# Minibinder mutants against programmed cell death protein 5

The target was programmed cell death protein 5 from Rhabditomorpha.

Target sequence: MNAAQGNPNPQEAQEQARKQAENQENAKNSMLSQILDQQALHRLSNLAAAKPEKAQMVEAALINMARRGQLAGKMSDEGLKQLMERVSQQTQKTTTVKFDRRRNNLDSDDEDDL

Starting binder: MSSKEKKKLRKRLKQMLKYAKIFAKLMELTPKQTKILKRTVRRMVKKDPNADVSSVFLAALYAMDNQ

Backbone model:
């Protein structure tokens, strides 16, 4: 059986992209449900409502830890709180090593309210 | 691309690279993994400045697993 290799038209390319994004979101949600208990899932949901980008970093961190085998079981609500706090601290004050500051044009445009 | 859109893209890219640096430090990524993360950020944000953090970082994690 030889599958035809025709290039998809623009509609089919759009559908493939949508399906890929849906698959990524479903995989993320499935992993988070396996990683976190219900209390932790609720806490993460509250963070996502208030600070969506921090929540997304936390989600990626959790999935990375799970894929590397760093979670023996479900992460406790307290473990999640500590991870969220570490992300918040790093976001608030980035202690960059000196060689990273080569991008001195990264001076903010006075755009941070914190 | 207009001047406004270029400025938005640069701002978003700086922001995402800042998040990537934080993530790499938090997860103690190897130099190879960090390179993949930064490359993925640049590629995806240039393609879609509205790409969210989780989509970009999960794509990077997936790329790291494929070696």
């Amino acid at each position: 059986m030889n599958a035809a290799q025709g290039n998809p038209n623009p509609q089919e390319a759009q559908e493939q992209a949508r399906k890929q994004a849906e698959n990524q979101e479903n995989a993320k949600n499935s992993m988070l449900s396996q990683i976190l208990d219900q209390q932790a899932l609720h806490r993460l949901s509250n963070l996502a409502a208030a600070k969506p980008e921090k929540a997304q970093m936390v989600e990626a961190a959790l999935i990375n830890m799970a894929r590397r085998g760093q979670l023996a079981g479900k992460m406790s609500d307290e473990g999640l709180k500590q991870l969220m706090e570490r992300v918040s601290q790093q976001t608030q004050k980035t202690t960059t090593v000196k060689f990273d500051r080569r991008r001195n044009n990264l001076d903010s445009d006075d755009e941070d309210d914190l | 691309m207009s001047s406004k859109e270029k400025k938005k893209l640069r701002k978003r890219l700086k922001q995402m690279l800042k998040y990537a640096k934080i993530f790499a430090k938090l997860m103690e990524l190897t130099p190879k993994q960090t390179k993949i993360l930064k490359r993925t950020v640049r590629r995806m944000v240039k393609k879609d400045p509205n790409a969210d953090v989780s989509s970009v970082f999960l794509a990077a994690l997936y790329a790291m697993d494929n070696q």

All structures and binding effects here came from computation, not measurement.

## Helix 1 and target E53

The first mutant combined K18→R, Y19→R and S54→T. Binder K18 had grazed target T91 and T94, Y19 had hydrogen-bonded to target E53 and lain against M57, and S54 had held target Q56. The mutant was flagged as probably looser than its parent, the starting binder. R19 formed a salt bridge with target E53, while R18 and T54 gained hydrogen bonds to target T95 and E59. Binder D52 left target Q56, however, and the new polar bonds may not have repaid the cost of shedding water.

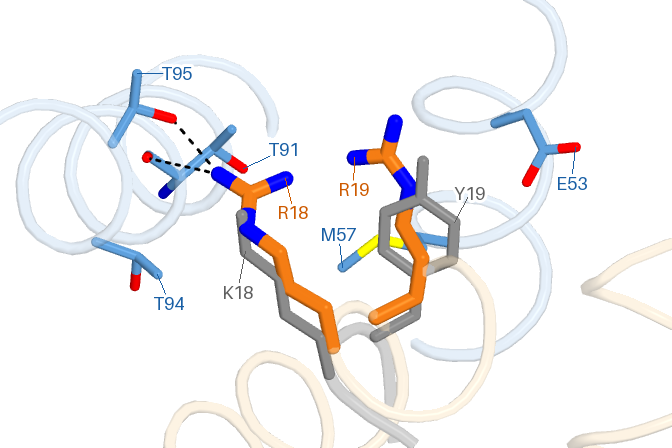
Y19→R and K18→R near target E53, M57, T94 and T95, with old side chains gray, new ones orange and target residues blue. Throughout, dashed lines are the polar contacts of just the one model drawn; the description keeps to bonds found in a majority of the models.

L29→F, K32→R and Y62→I replaced residues with no lasting hold on the target. They yielded a binder predicted to grip about as firmly as the parent. F29 brushed target N64 and I62 brushed target R67, probably too lightly to matter.

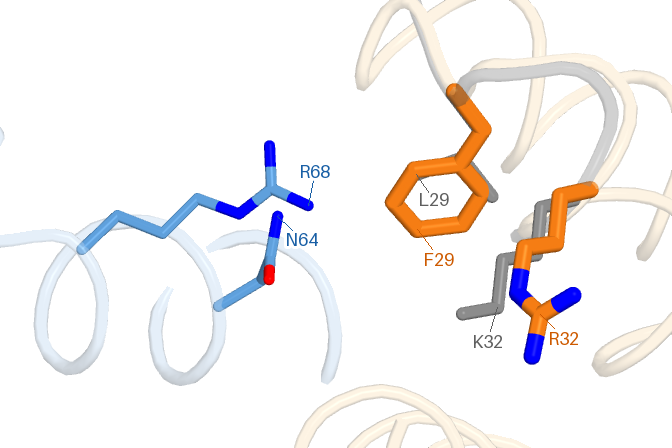
L29→F and K32→R with target N64 and R68, the old binder overlaid on the new pose.

Next came R12→E, Y19→I and K25→L. Binder R12 had formed a salt bridge with target E53, Y19 had bonded to the same glutamate, and K25 had skimmed target Q90. The predicted outcome was a large loss of affinity. No reliable placement emerged, plausibly because E12 repelled target E53 and isoleucine could not hydrogen-bond to it.

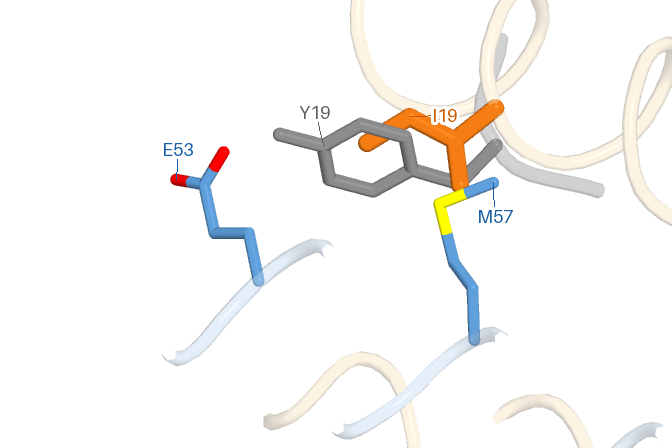
Y19→I beside target E53 and M57.

R12→G, K21→F and K25→L altered the same salt bridge and Q90 contact, plus a lysine that had been free. The set amounted to a major downgrade in modelled binding. The binder moved, F21 reached target F99, and binder D52 and V53 lost contact with target Q56 and E53, respectively. Removing R12's charge was a likely cause, though both R12 mutants also carried K25→L.

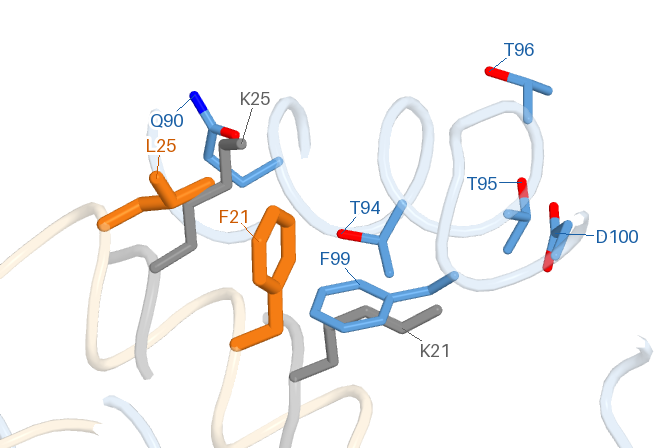
K21→F and K25→L near target Q90, T94 and F99.

## Around target A60 and N64

F23→Y, L29→F and L61→D followed. Binder F23 had covered target A60 and A61, L29 had been unengaged, and L61 had leaned on target N64. As for predicted binding, it improved, and this mutant became the parent. Y23 kept the ring contacts and hydrogen-bonded to the backbone of target A60, while D61 hydrogen-bonded to target N64. Adding bonds without sacrificing packing probably helped more than F29, which had already appeared in a neutral mutant.

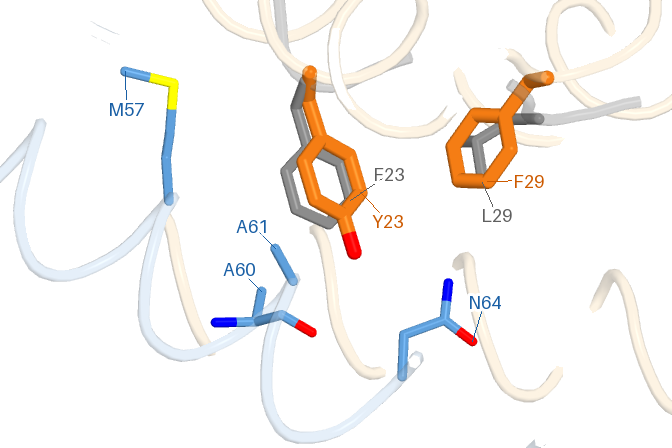
F23→Y and L29→F near target A60, A61 and N64.

K21→L, Y23→E and M64→L changed a free lysine, the tyrosine over target A60 and A61, and a methionine grazing target R68. The mutant was marked as probably far looser than the parent. The complex could not be modelled with confidence. Glutamate likely suited the nonpolar alanine patch poorly, offering a charge in place of a ring.

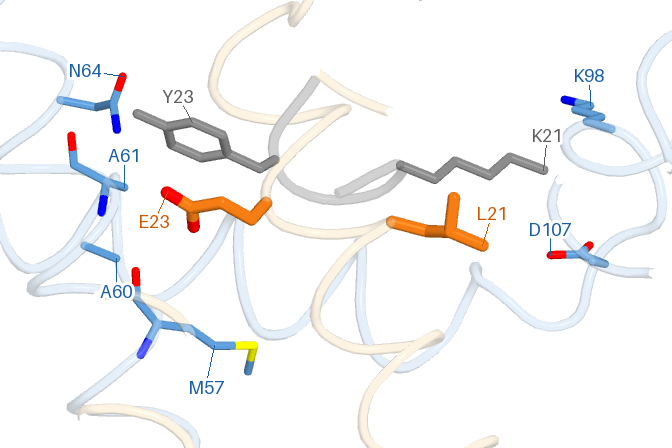
Y23→E and K21→L with target M57, A60, A61 and K98.

## Along helix 1, from target E53 to Q90

In I22→S, L26→M and F29→I, binder I22 had rested against target M57, Q90 and T91, L26 against target L83, R86 and V87, and F29 lightly against target N64. The resulting binder was expected to grip less firmly than the parent. It shifted as M26 reached toward target M57, V58 and A61, and Y23 left target A60. Serine, now against target V87, was probably too small and polar to replace isoleucine.

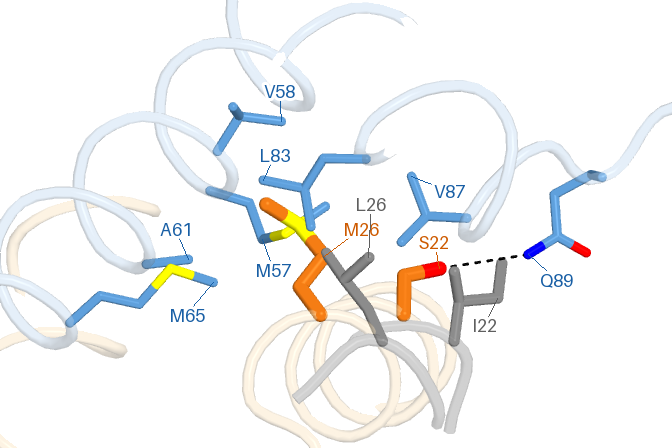
L26→M and I22→S among target M57, V58, A61, L83 and V87.

Y19→R and Y62→I altered the tyrosines lying against target E53 and M57 and against target R67, respectively. The prediction was a steep loss of affinity. R19 paired with target E53, but binder R12 lost its own salt bridge there, and I62 only skimmed target R67. The arginines may have competed for the glutamate in this mutant.

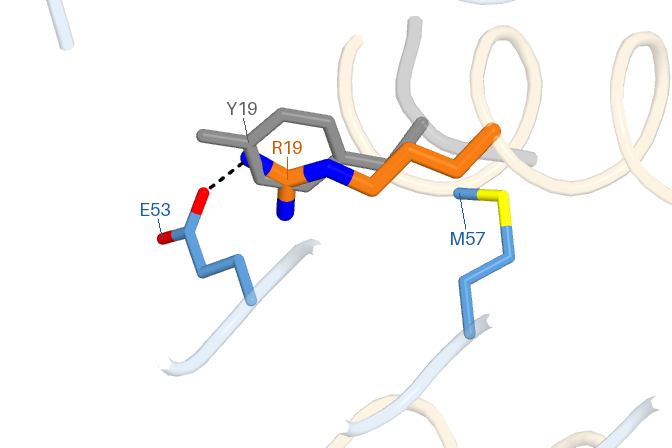
Y19→R beside target E53 and M57.

Q15→K, L26→H and E28→R came together. Binder Q15 and E28 had brushed target E53 and R86, respectively, and L26 had lain against target L83, R86 and V87. In the model, this counted as a severe downgrade to binding. K15 gained a salt bridge to target E53, but H26 lost target V87 and R28 touched nothing consistently. Histidine may have been too polar there, and R28 may have repelled target R86.

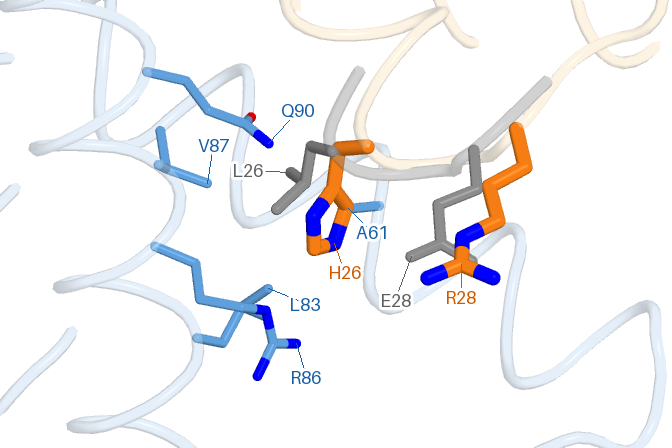
L26→H and E28→R near target L83, R86 and V87.

K21→R and L26→V replaced the free lysine and the leucine against target L83, R86 and V87. Here computed binding improved, and the mutant became the parent. V26 gave up target L83 but added contact with Q90 and a backbone hydrogen bond to R86, while R21 only grazed target T94. The compact valine perhaps let the helix sit closer, though neither mutation was tested alone.

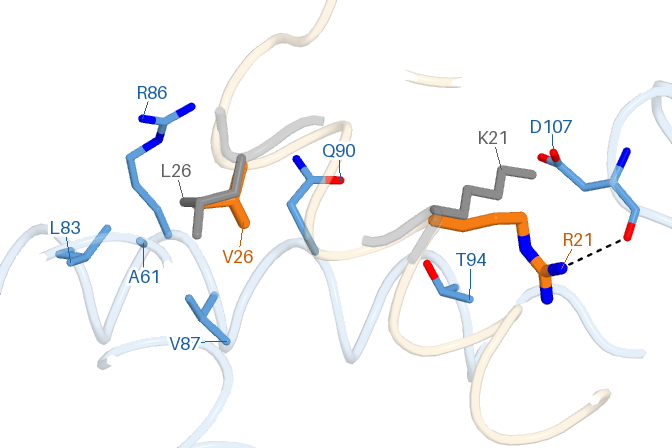
L26→V and K21→R near target R86, V87, Q90 and T94.

K14→R, K18→R and Y19→R were next. Binder K14 had touched target D110, K18 had hydrogen-bonded to target T95, and Y19 had engaged target E53 and M57. The mutant was flagged as probably indistinguishable from the parent. R14 disengaged, R18 rested on target T94, and R19 paired with target E53 without displacing binder R12. Arginine's fit at position 19 apparently depended on its surroundings.

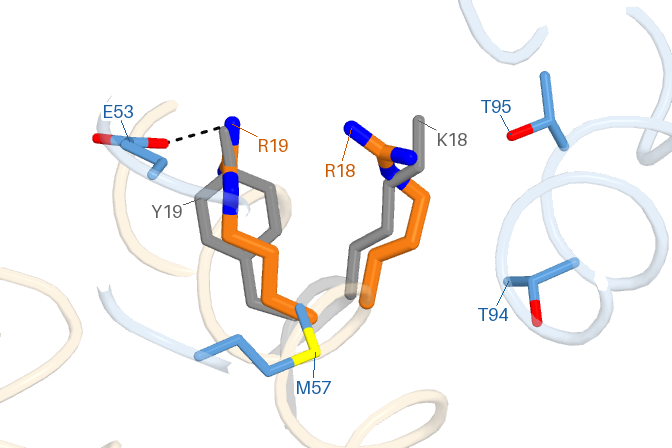
Y19→R and K18→R near target E53, M57, T94 and T95.

Y19→I, F29→A and K46→G changed the tyrosine at target E53 and M57, a ring skimming target N64, and a lysine away from the interface. They gave a binder predicted to grip far less firmly than the parent. As in the earlier Y19→I mutant, no dependable pose was found, implicating the lost bond to target E53. Glycine may also have destabilized helix 2.

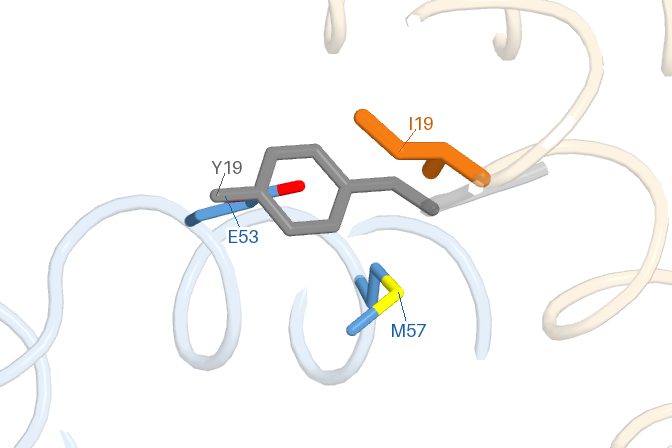
Y19→I next to target E53 and M57.

## The target's I63 to R67 stretch

In M27→F, K38→M and Y62→H, binder M27 had nestled against target A61, N64 and M65, K38 had been free, and Y62 had grazed target R67. The computed outcome was a large loss of affinity. H62 hydrogen-bonded to target R67, but F27 traded target N64 for L83, and binder Y23's bond and F57's contact with target A60 disappeared. The rigid ring probably crowded a space that flexible methionine had fitted.

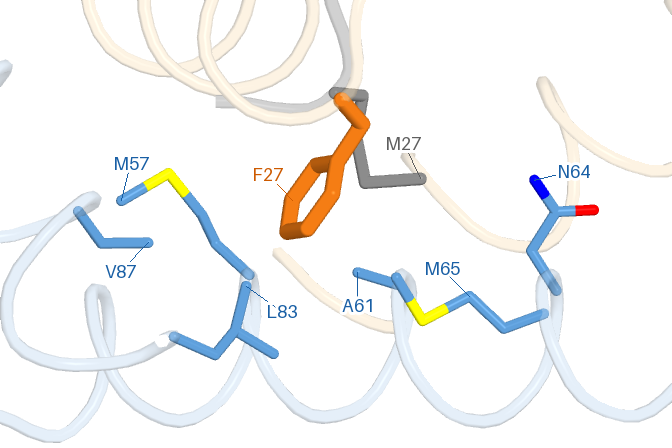
M27→F among target A61, N64, M65 and L83.

L13→H, L58→F and D61→L replaced a noncontacting leucine, a leucine against target A60 and I63, and the aspartate bonded to target N64. The trio was best read as a major downgrade in predicted binding. The binder slid, F58 added contact with target K28, and L61 touched target N64 without a hydrogen bond. That missing bond and the extra bulk were both plausible causes.

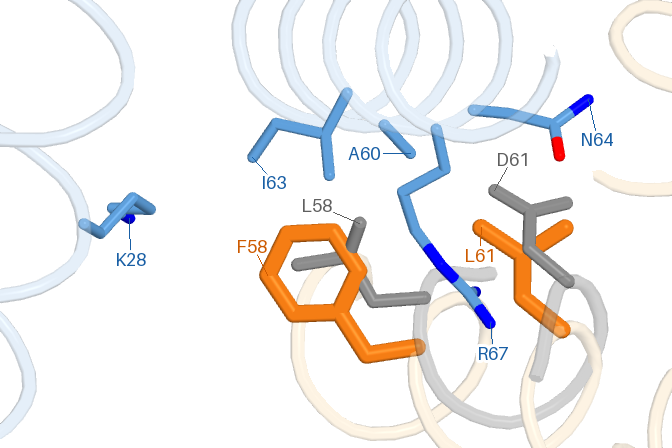
L58→F and D61→L near target K28, A60, I63 and N64.

L13→Y, K46→R and D61→E again changed the aspartate bonded to target N64, along with two residues off the interface. On the matter of modelled binding, it suffered badly. E61 kept the charge but lost the hydrogen bond, suggesting that aspartate's shorter reach mattered. However, both mutants that replaced D61 also replaced L13, which may have supported the binder's fold.

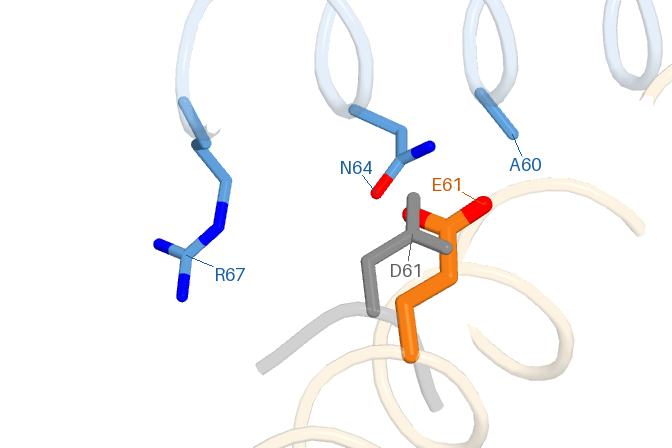
D61→E near target A60, N64 and R67.

## Facing target E53 and M57

R10→I, L17→D and Y19→N altered two noncontacting residues and the tyrosine at target E53 and M57. The mutant was noted as probably looser than the parent. N19 touched only target M57, and the binder repositioned, with Q15 bonding to target E53 and Y23 switching its bond from target A60 to N64. Asparagine was likely too short to stand in for tyrosine.

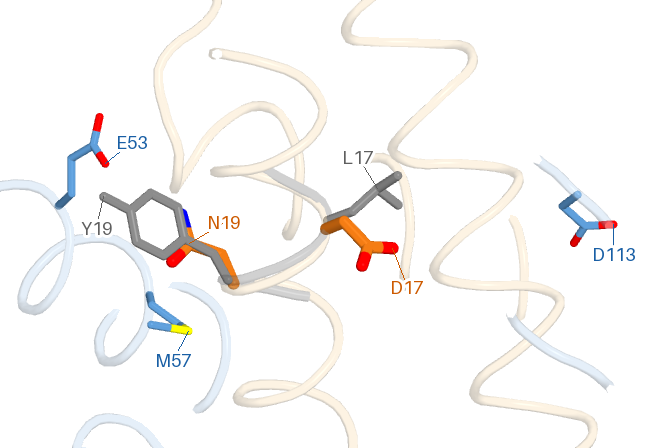
Y19→N and L17→D with target E53, M57 and D113.

L9→F, Y19→L and L58→K changed a leucine off the interface, the same tyrosine, and the leucine against target A60 and I63. They yielded a binder expected to grip much less firmly than the parent. In the altered pose, L19 met target E53 without bonding and lost M57, while K58 disengaged. Both contact positions had probably received mismatched chemistry.

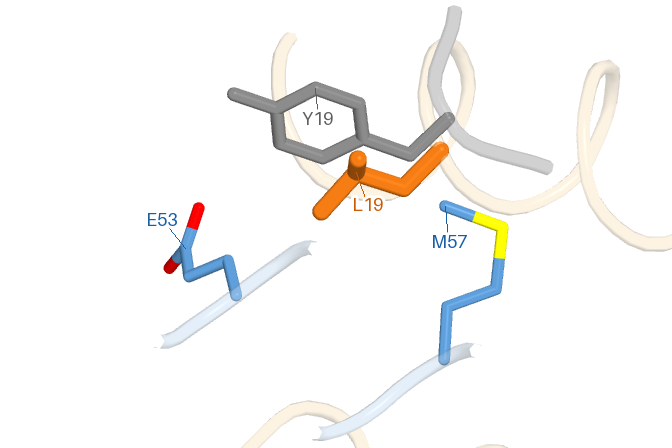
Y19→L beside target E53 and M57.

## What the target favored

The best design carried K21→R, F23→Y, L26→V, L29→F and L61→D. It was predicted to bind far better than the start, with a confidently modelled interface.

Final binder: MSSKEKKKLRKRLKQMLKYARIYAKVMEFTPKQTKILKRTVRRMVKKDPNADVSSVFLAADYAMDNQ

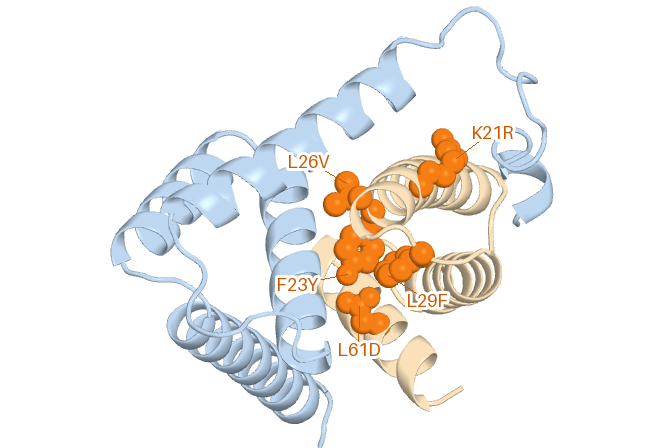
The whole final complex, with the target pale blue, the binder pale orange and the mutated side chains as orange spheres.

Since mutations came in groups, individual preferences remained inferences. The predictions favored a nonpolar center: binder I22 against target M57 and T91, Y23 over target A60 and A61, compact V26 at target V87, flexible M27 at target M65, and F57 and L58 around target A60. Well-placed polar partners surrounded it, with binder R12 and Y19 at target E53, Y23's hydroxyl at the backbone of target A60, short D61 at target N64, and D65 at target R67 and R68.

The predictions argued against removing the positive charge at binder position 12, using short or aliphatic side chains at 19, and putting small polar or charged residues at 22, 23 or 58. They also disfavored rings at 26, 27 and 58, and leucine or glutamate at 61. A new salt bridge was no guarantee of better predicted binding, especially when existing contacts were lost.